Engineer: What is the most distinctive residue at this site?

Analyst: A phenylalanine on a helix of the target, a VapC toxin family PIN domain ribonuclease from Cytophagales. Several side chains of the binder, a nanobody, gather around its ring.

Engineer: The target sequence is: MLVDTNVIIYVLNGNRELASLIHSKYAYLSVISELELLSFPKIDKKEEFVIHSFIRDMNLIELNDIIKRETIRLRRAYSLKLPDSIVAATALYLNCPLVTADSGFSRVTELDLRLVNPV

The starting nanobody is: QVQLVESGGGLVQAGGSLRLSCAASGSTFPIIVMGWYRQAPGKQRELVAAISARLETLYADSVKGRFTLSRDNAKNTVYLQMNSLKPEDTAVYYCNVNLVGEYWGQGTQVTVSS

Structure prediction before any mutation:
Amino acid sequence: MLVDTNVIIYVLNGNRELASLIHSKYAYLSVISELELLSFPKIDKKEEFVIHSFIRDMNLIELNDIIKRETIRLRRAYSLKLPDSIVAATALYLNCPLVTADSGFSRVTELDLRLVNPV
Amino acid sequence: QVQLVESGGGLVQAGGSLRLSCAASGSTFPIIVMGWYRQAPGKQRELVAAISARLETLYADSVKGRFTLSRDNAKNTVYLQMNSLKPEDTAVYYCNVNLVGEYWGQGTQVTVSS
């Protein structure tokens, strides 16, 4: 499964339900999540260390030509913002579910979408 | 949910050594990083050291070369070896996991006399 940024934030803050979802060795993250997690304003050294350590324990999926083509297609078809298009394209490239709290992905009808409520 | 138990603090003369330990139990989430913070009277809590499950470490500049953090993954326990202690190392030392701001240990007092 591909896990997006908001789910990762909840897991790192101790959310047990979401942590059990990503306990599998087959949890992935996109390059967008890497960038978003590491680019928060005023990120401190401990936060950066924890985020890097988490990313190293997961399967980071870099951009490639297939993901780029899918990003362009999805952005045209569904009017997604560029970061969301890359996340959706990465999930389609992997042929796996996208786990997210962002209901905006629902309009991408070709996704296997797993909406979560982090309450 | 996680329980953190610190031990090993005490009174020591400058130049001395102490070894702190922190055991994590009952965790309902993966423990990615364990670390130590300290808080001296009238000061903000500051990072001392952190260690990942891959045993990669991060140290505050003020303790580099003097403190060594190690981790036993099987026991979810970390050990902070503090050598060449200085009076400015006097503080309550707190164990912490990941980015969880609400799960701190009770703290262990370290007092370094001149």

Analyst: Numbering runs sequentially along each chain, with no antibody scheme, which makes that phenylalanine F49. Every structure and effect here is computed, with a model's assessment of the interface standing in for measurement.

Engineer: The binder's P30, in CDR1, rests against target A19, while its I51, in CDR2, grazes target F49. How is binding affected by P30Y/I51R?

Analyst: Very negatively, the prediction says, with no reliable pose. Position 51 usually faces a nanobody's core, where a charge would be costly, but either replacement could be responsible.

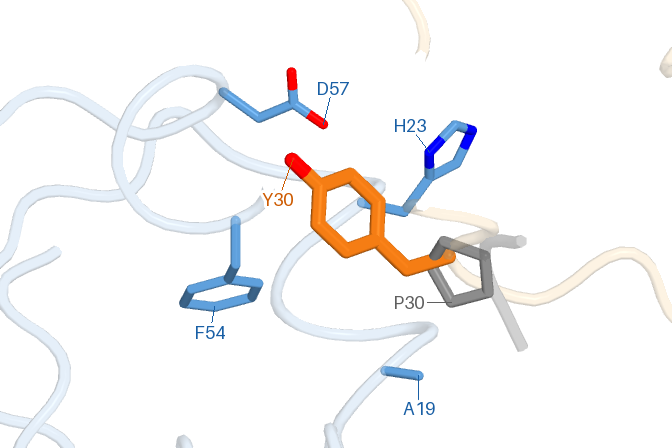
P30Y near target A19, H23, F54 and D57, with the old side chain gray, the new one orange and target residues blue. In every panel, a dashed line is a polar contact in that particular model; the discussion ignores those that don't recur across predictions.

Engineer: The binder's T57, in CDR2, only brushes target F49. What does T57V do to affinity?

Analyst: It is predicted to leave it about where it was, so the starting design stays. Valine has a similar shape and the same faint contact, suggesting that the threonine hydroxyl contributes little.

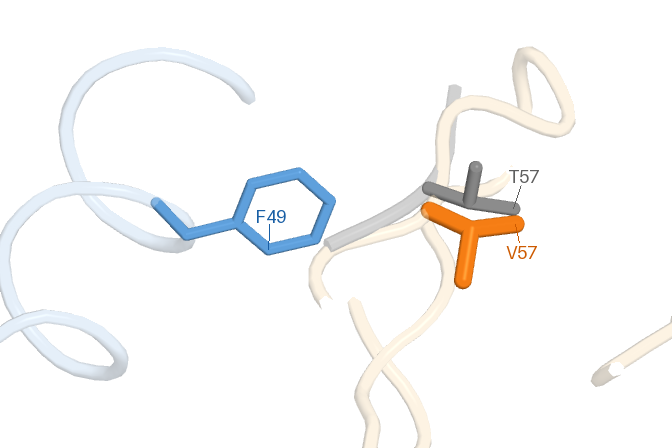
T57V beside target F49.

Engineer: In CDR1, F29 lies against target G14. In CDR2, R54 forms a salt bridge with target D57, leans on target R56 and hydrogen-bonds to its backbone. Is binding increased, decreased or unchanged by F29S/R54P?

Analyst: Sharply decreased in the model, which cannot place the binder confidently. Proline cannot supply arginine's charge or hydrogen bonds, and serine gives up a ring, so both could contribute.

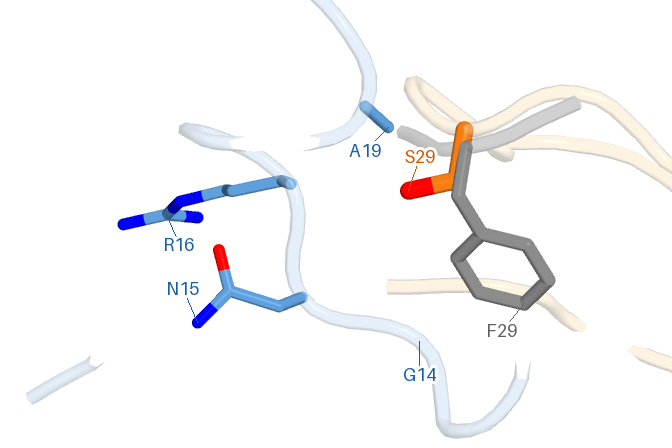
F29S, laid onto the earlier pose, near target G14, N15, R16 and A19.

Engineer: The binder's L58 sits against target K45 and F49. Tell me plainly whether L58F helps or harms.

Analyst: It harms predicted binding. The ring reaches the same neighbors, but the binder's P30 leaves target A19 and its R54 loses the hydrogen bond to the target backbone. The extra bulk may nudge the binder out of position.

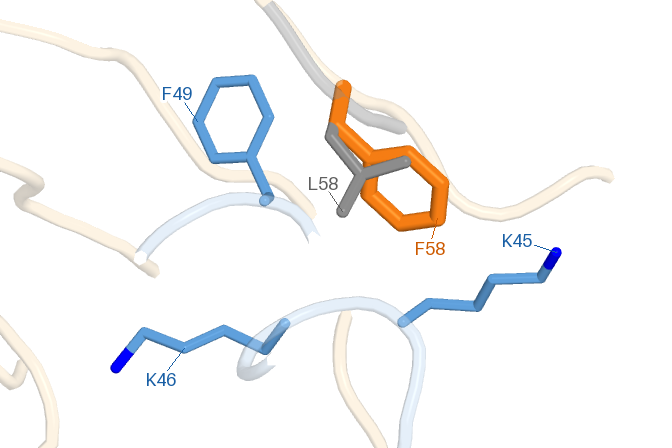
L58F beside target K45, K46 and F49.

Engineer: The binder's S52 touches target F49, and its R54 engages target R56 and D57. Would S52V/R54V be a stronger or weaker candidate?

Analyst: Much weaker, going by the prediction, and no dependable pose emerges. Valine cannot form the salt bridge, and branching at 52 might crowd the target's ring, though the effects cannot be separated.

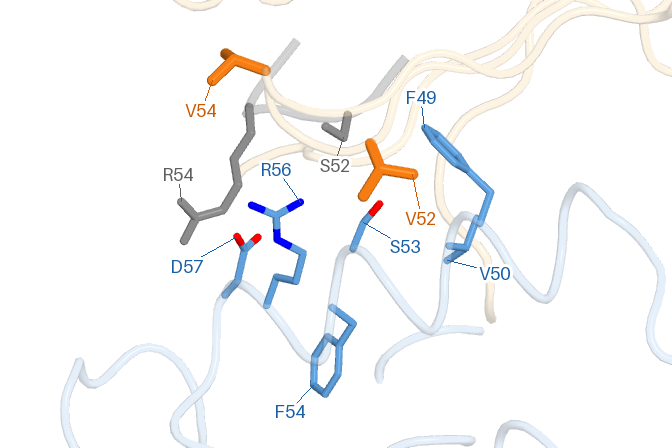
S52V/R54V, laid onto the earlier pose, near target F49, V50, S53, F54, R56 and D57.

Engineer: If L58P replaced the leucine lying on target K45 and F49, would you call the result stronger or weaker?

Analyst: Far weaker, as modelled, without a trustworthy pose. Proline shortens the side chain and removes a backbone hydrogen-bond donor, possibly distorting the strand. Taken with L58F, this suggests the position needs leucine's particular shape.

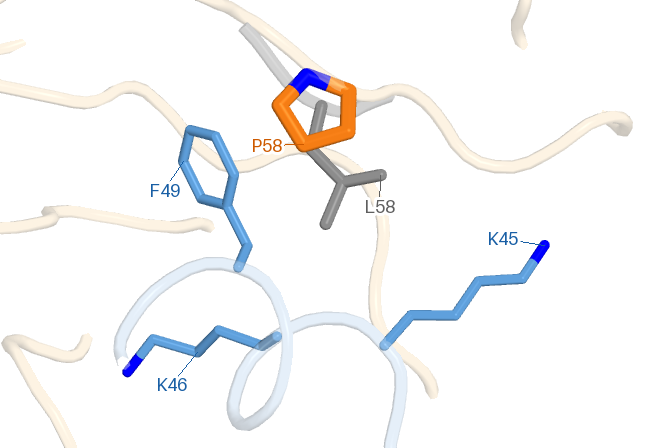
L58P near target K45, K46 and F49.

Engineer: The binder's F29 and P30 meet target G14 and A19, respectively. How does binding respond to F29S/P30M?

Analyst: Hardly at all in the prediction, so we keep the starting design. Serine only skims target H23, while methionine lies on A19 and H23, and some CDR3 contacts rearrange. Since F29S is tolerated here, R54P becomes the likelier cause of the earlier drop, although methionine could be compensating.

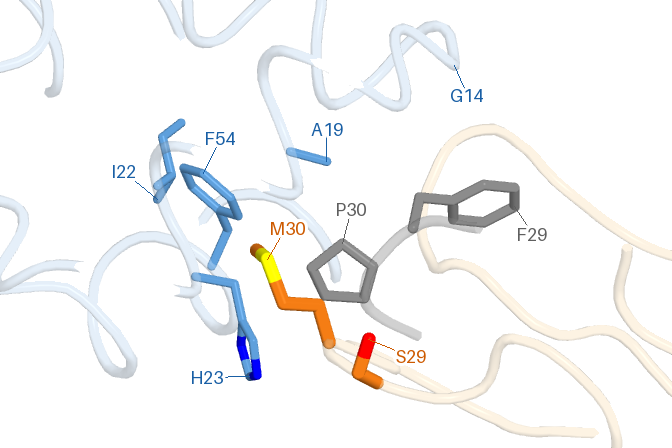
F29S/P30M near target G14, A19, I22, H23 and F54.

Engineer: The binder's S52 touches target F49, and N96, in CDR3, hydrogen-bonds to target K46. What does S52N/N96D do to affinity?

Analyst: It raises predicted affinity, making this the best design so far. N52 keeps the F49 contact and adds packing and a hydrogen bond with target S53. D96 turns the lysine interaction into a salt bridge. Both suit their partners chemically, but neither can take the credit alone.

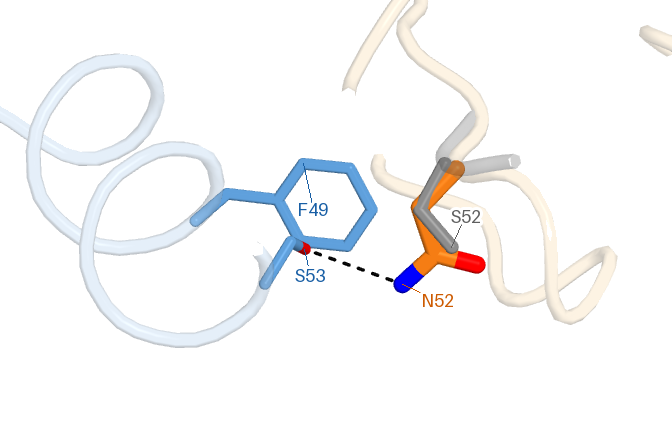
S52N beside target F49 and S53.

Engineer: In that design, F29 rests on target A19, and the binder's N98 hydrogen-bonds through its backbone to target K46. How would you classify binding with F29Y/N98S added?

Analyst: Increased, according to the model, and both replacements carry forward. Y29 lies along target A19, S20 and H23 and hydrogen-bonds to the R16 backbone, while S98 meets target V50.

CDR3 also resettles: V100 reaches target R16 and A19, and G101 takes over from L99 in bonding to the backbone of target L12. The gain could come from either loop.

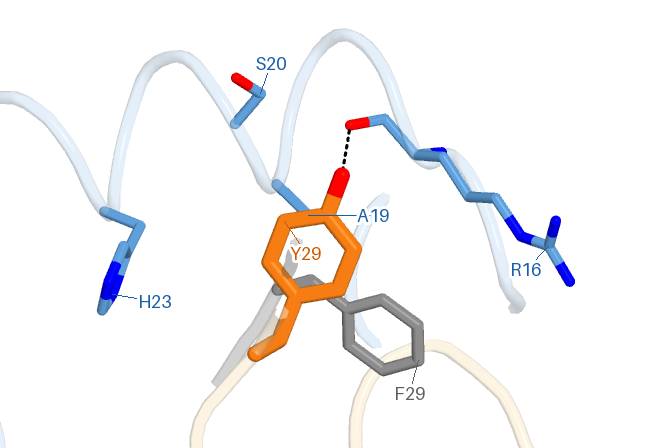
F29Y beside target R16, A19, S20 and H23.

Engineer: The binder's I32 lies against target S53 and F54, and its R54 still pairs with target D57. Does I32K/R54L help or harm?

Analyst: It harms expected binding badly. K32 forms its own salt bridge with D57, but the packing on S53 and F54 goes, and L54 scarcely reaches target R56. The binder's N52 also loses its packing on S53. Apparently a relocated charge cannot make up for those combined losses.

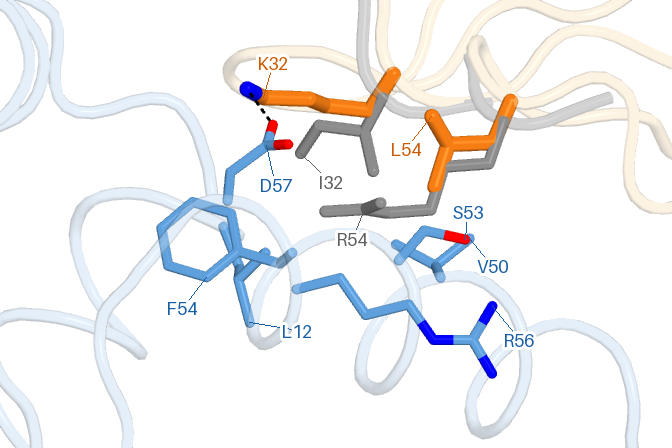
I32K/R54L near target L12, V50, S53, F54, R56 and D57.

Engineer: Y29 hydrogen-bonds to the target's R16 backbone and covers A19, S20 and H23. Is Y29F a stronger or weaker candidate?

Analyst: Neither; it is predicted to be equivalent, so tyrosine stays. Phenylalanine contacts the same residues without the hydrogen bond, making the hydroxyl look dispensable. This variant also retains N98S, which points to that replacement as the main source of the earlier gain.

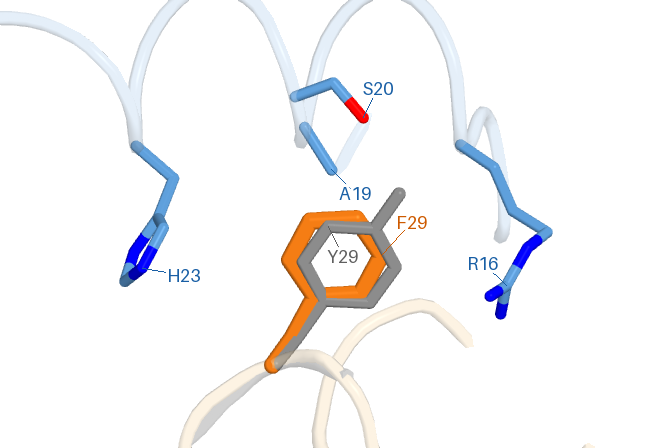
Y29F beside target R16, A19, S20 and H23.

Engineer: The binder's P30 now touches target H23, and E102, in CDR3, forms a salt bridge with target K46. Would P30R/E102T give a stronger or weaker binder?

Analyst: A comparable one in the model, and it is not kept. R30 just grazes target D57, T102 makes no lasting contact, and Y29 gains a hydrogen bond to target S20. Perhaps the binder's D96 is partner enough for the lysine.

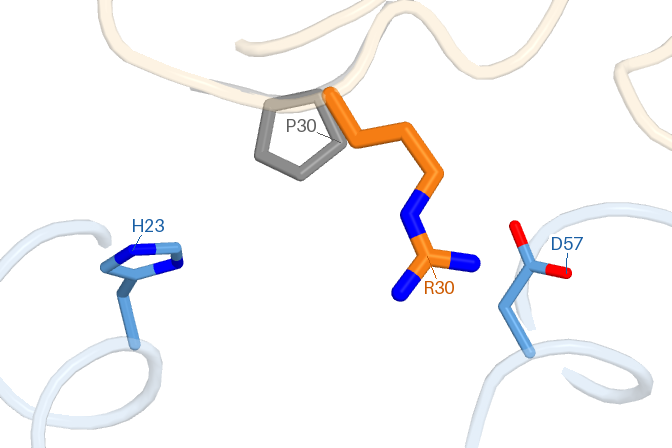
P30R near target H23 and D57.

Engineer: I51 has only a glancing contact with target F49. How is binding affected by I51Y alone?

Analyst: Very negatively, by the prediction. Tyrosine merely brushes target F49 and V50, yet the pose shifts. The binder's Y29 moves from target A19 and S20 toward G14, N15 and P118, and its P30 leaves H23. I infer that isoleucine supports the shape of CDR2, which would also fit the result with I51R.

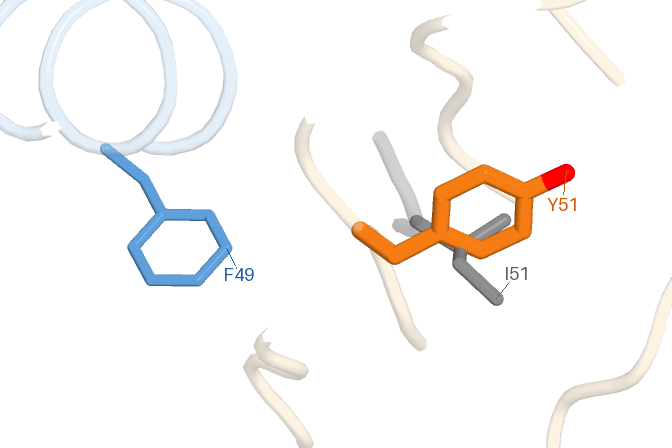
I51Y near target F49, with the old binder laid onto the new pose.

Engineer: In CDR3, L99 now makes only light contact with target V11 and L12. What does L99S do to affinity?

Analyst: It raises computed affinity, and this becomes the best design so far. Serine's own contacts are just as faint, so they do not explain the gain. Nearby, V100 picks up target V11, while Y29 bonds to the target's S20 backbone and Y103 loses a hydrogen bond to target R16. A smaller residue may let the loop settle better.

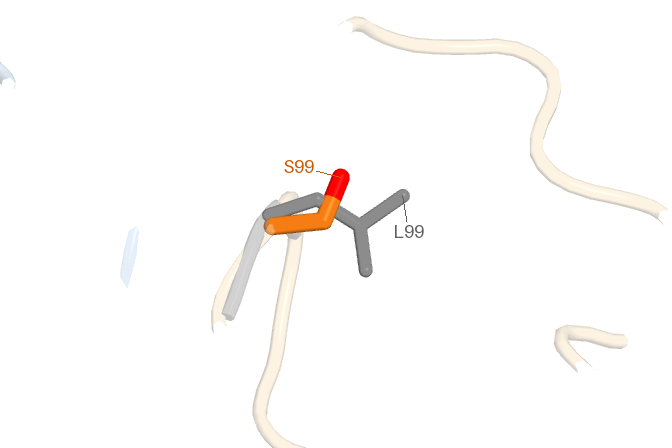
L99S, with no target residue close enough to be drawn.

Engineer: The binder's V33 sits on target F49 and V50, and its N52 contacts F49 and hydrogen-bonds to target S53. Is binding increased, decreased or unchanged with V33Y/N52W?

Analyst: Greatly decreased in the prediction, with no convincing pose. These large rings probably cannot both fit where compact side chains already meet the helix, and tryptophan may forfeit the bond to S53. Their separate effects are unknown.

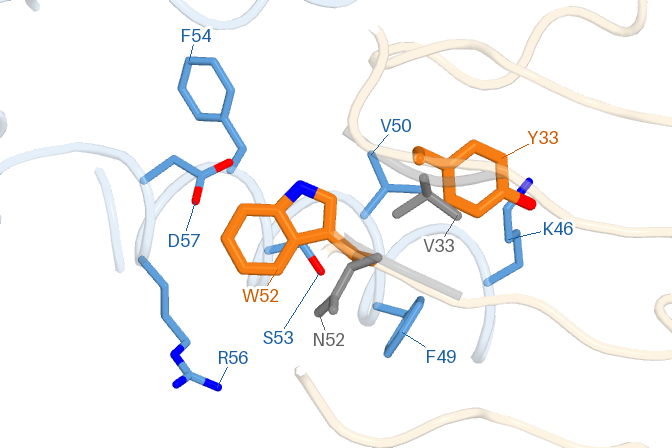
V33Y/N52W, laid onto the earlier pose, near target K46, F49, V50, S53, F54, R56 and D57.

Engineer: Y103, at the end of CDR3, is just within reach of target R16. Does Y103D help or harm?

Analyst: Neither, really, as modelled, so it is not carried forward. Aspartate finds no steady partner, and the binder's V100 loses target V11. An opposite charge in the arginine's general vicinity seems insufficient to help.

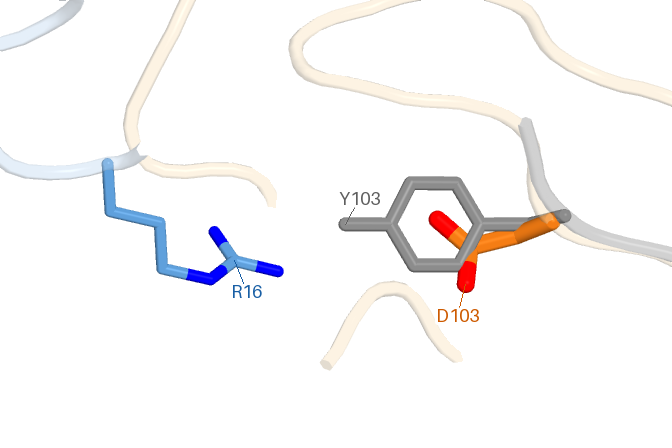
Y103D near target R16.

Engineer: The binder's V100 nestles among target V11, G14, R16 and A19, and its R54 bonds to target D57 and the R56 backbone, despite lying near R56's like charge. Would R54P/V100R be a stronger or weaker candidate?

Analyst: Far weaker, the model suggests. P54 hardly reaches R56, R100 holds no stable contact, and Y29 loses its hydrogen bonds to the target backbone. A long positive side chain probably fits poorly beside target R16, but the loss of the binder's R54 could account for much of the drop.

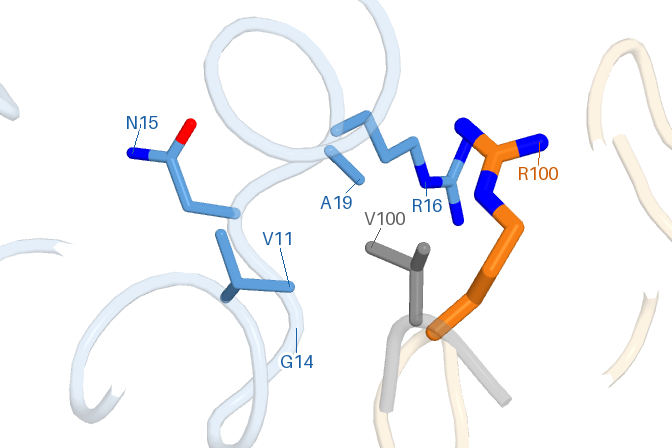
V100R near target V11, G14, N15, R16 and A19.

Engineer: Which design comes out best overall?

Analyst: The one carrying F29Y/S52N/N96D/N98S/L99S. It is predicted to bind far better than the start, with a confidently modelled interface. Its sequence is: QVQLVESGGGLVQAGGSLRLSCAASGSTYPIIVMGWYRQAPGKQRELVAAINARLETLYADSVKGRFTLSRDNAKNTVYLQMNSLKPEDTAVYYCDVSSVGEYWGQGTQVTVSS

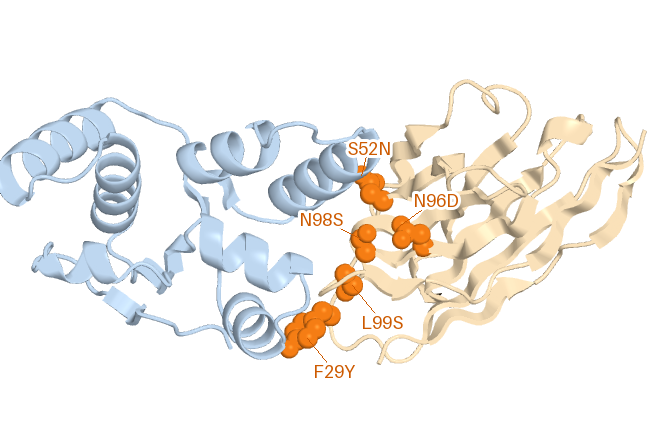
The final complex, with the target pale blue, the binder pale orange and side chains that differ from the start as orange spheres.

Engineer: What does this target want from a binder?

Analyst: The predictions favor compact side chains along the helix bearing target F49, V50 and F54, supplied by the binder's I32, V33, A50 and L58. Polar partners surround that patch: N52 for target S53, D96 for target K46, and R54 for target D57 and the R56 backbone. Every variant lacking R54 fares far worse, though each includes another replacement.

In CDR3, they favor serines at 98 and 99, with V100 tucked beside target V11 and A19. Either aromatic ring serves at binder position 29, along target A19 to H23, while positions 30, 57, 102 and 103 show some tolerance.

They argue against replacing I51 with something bulky, putting proline or phenylalanine at 58, or crowding target F49 with large rings at both 33 and 52. Added charge looks most useful where a polar contact already places it against its partner.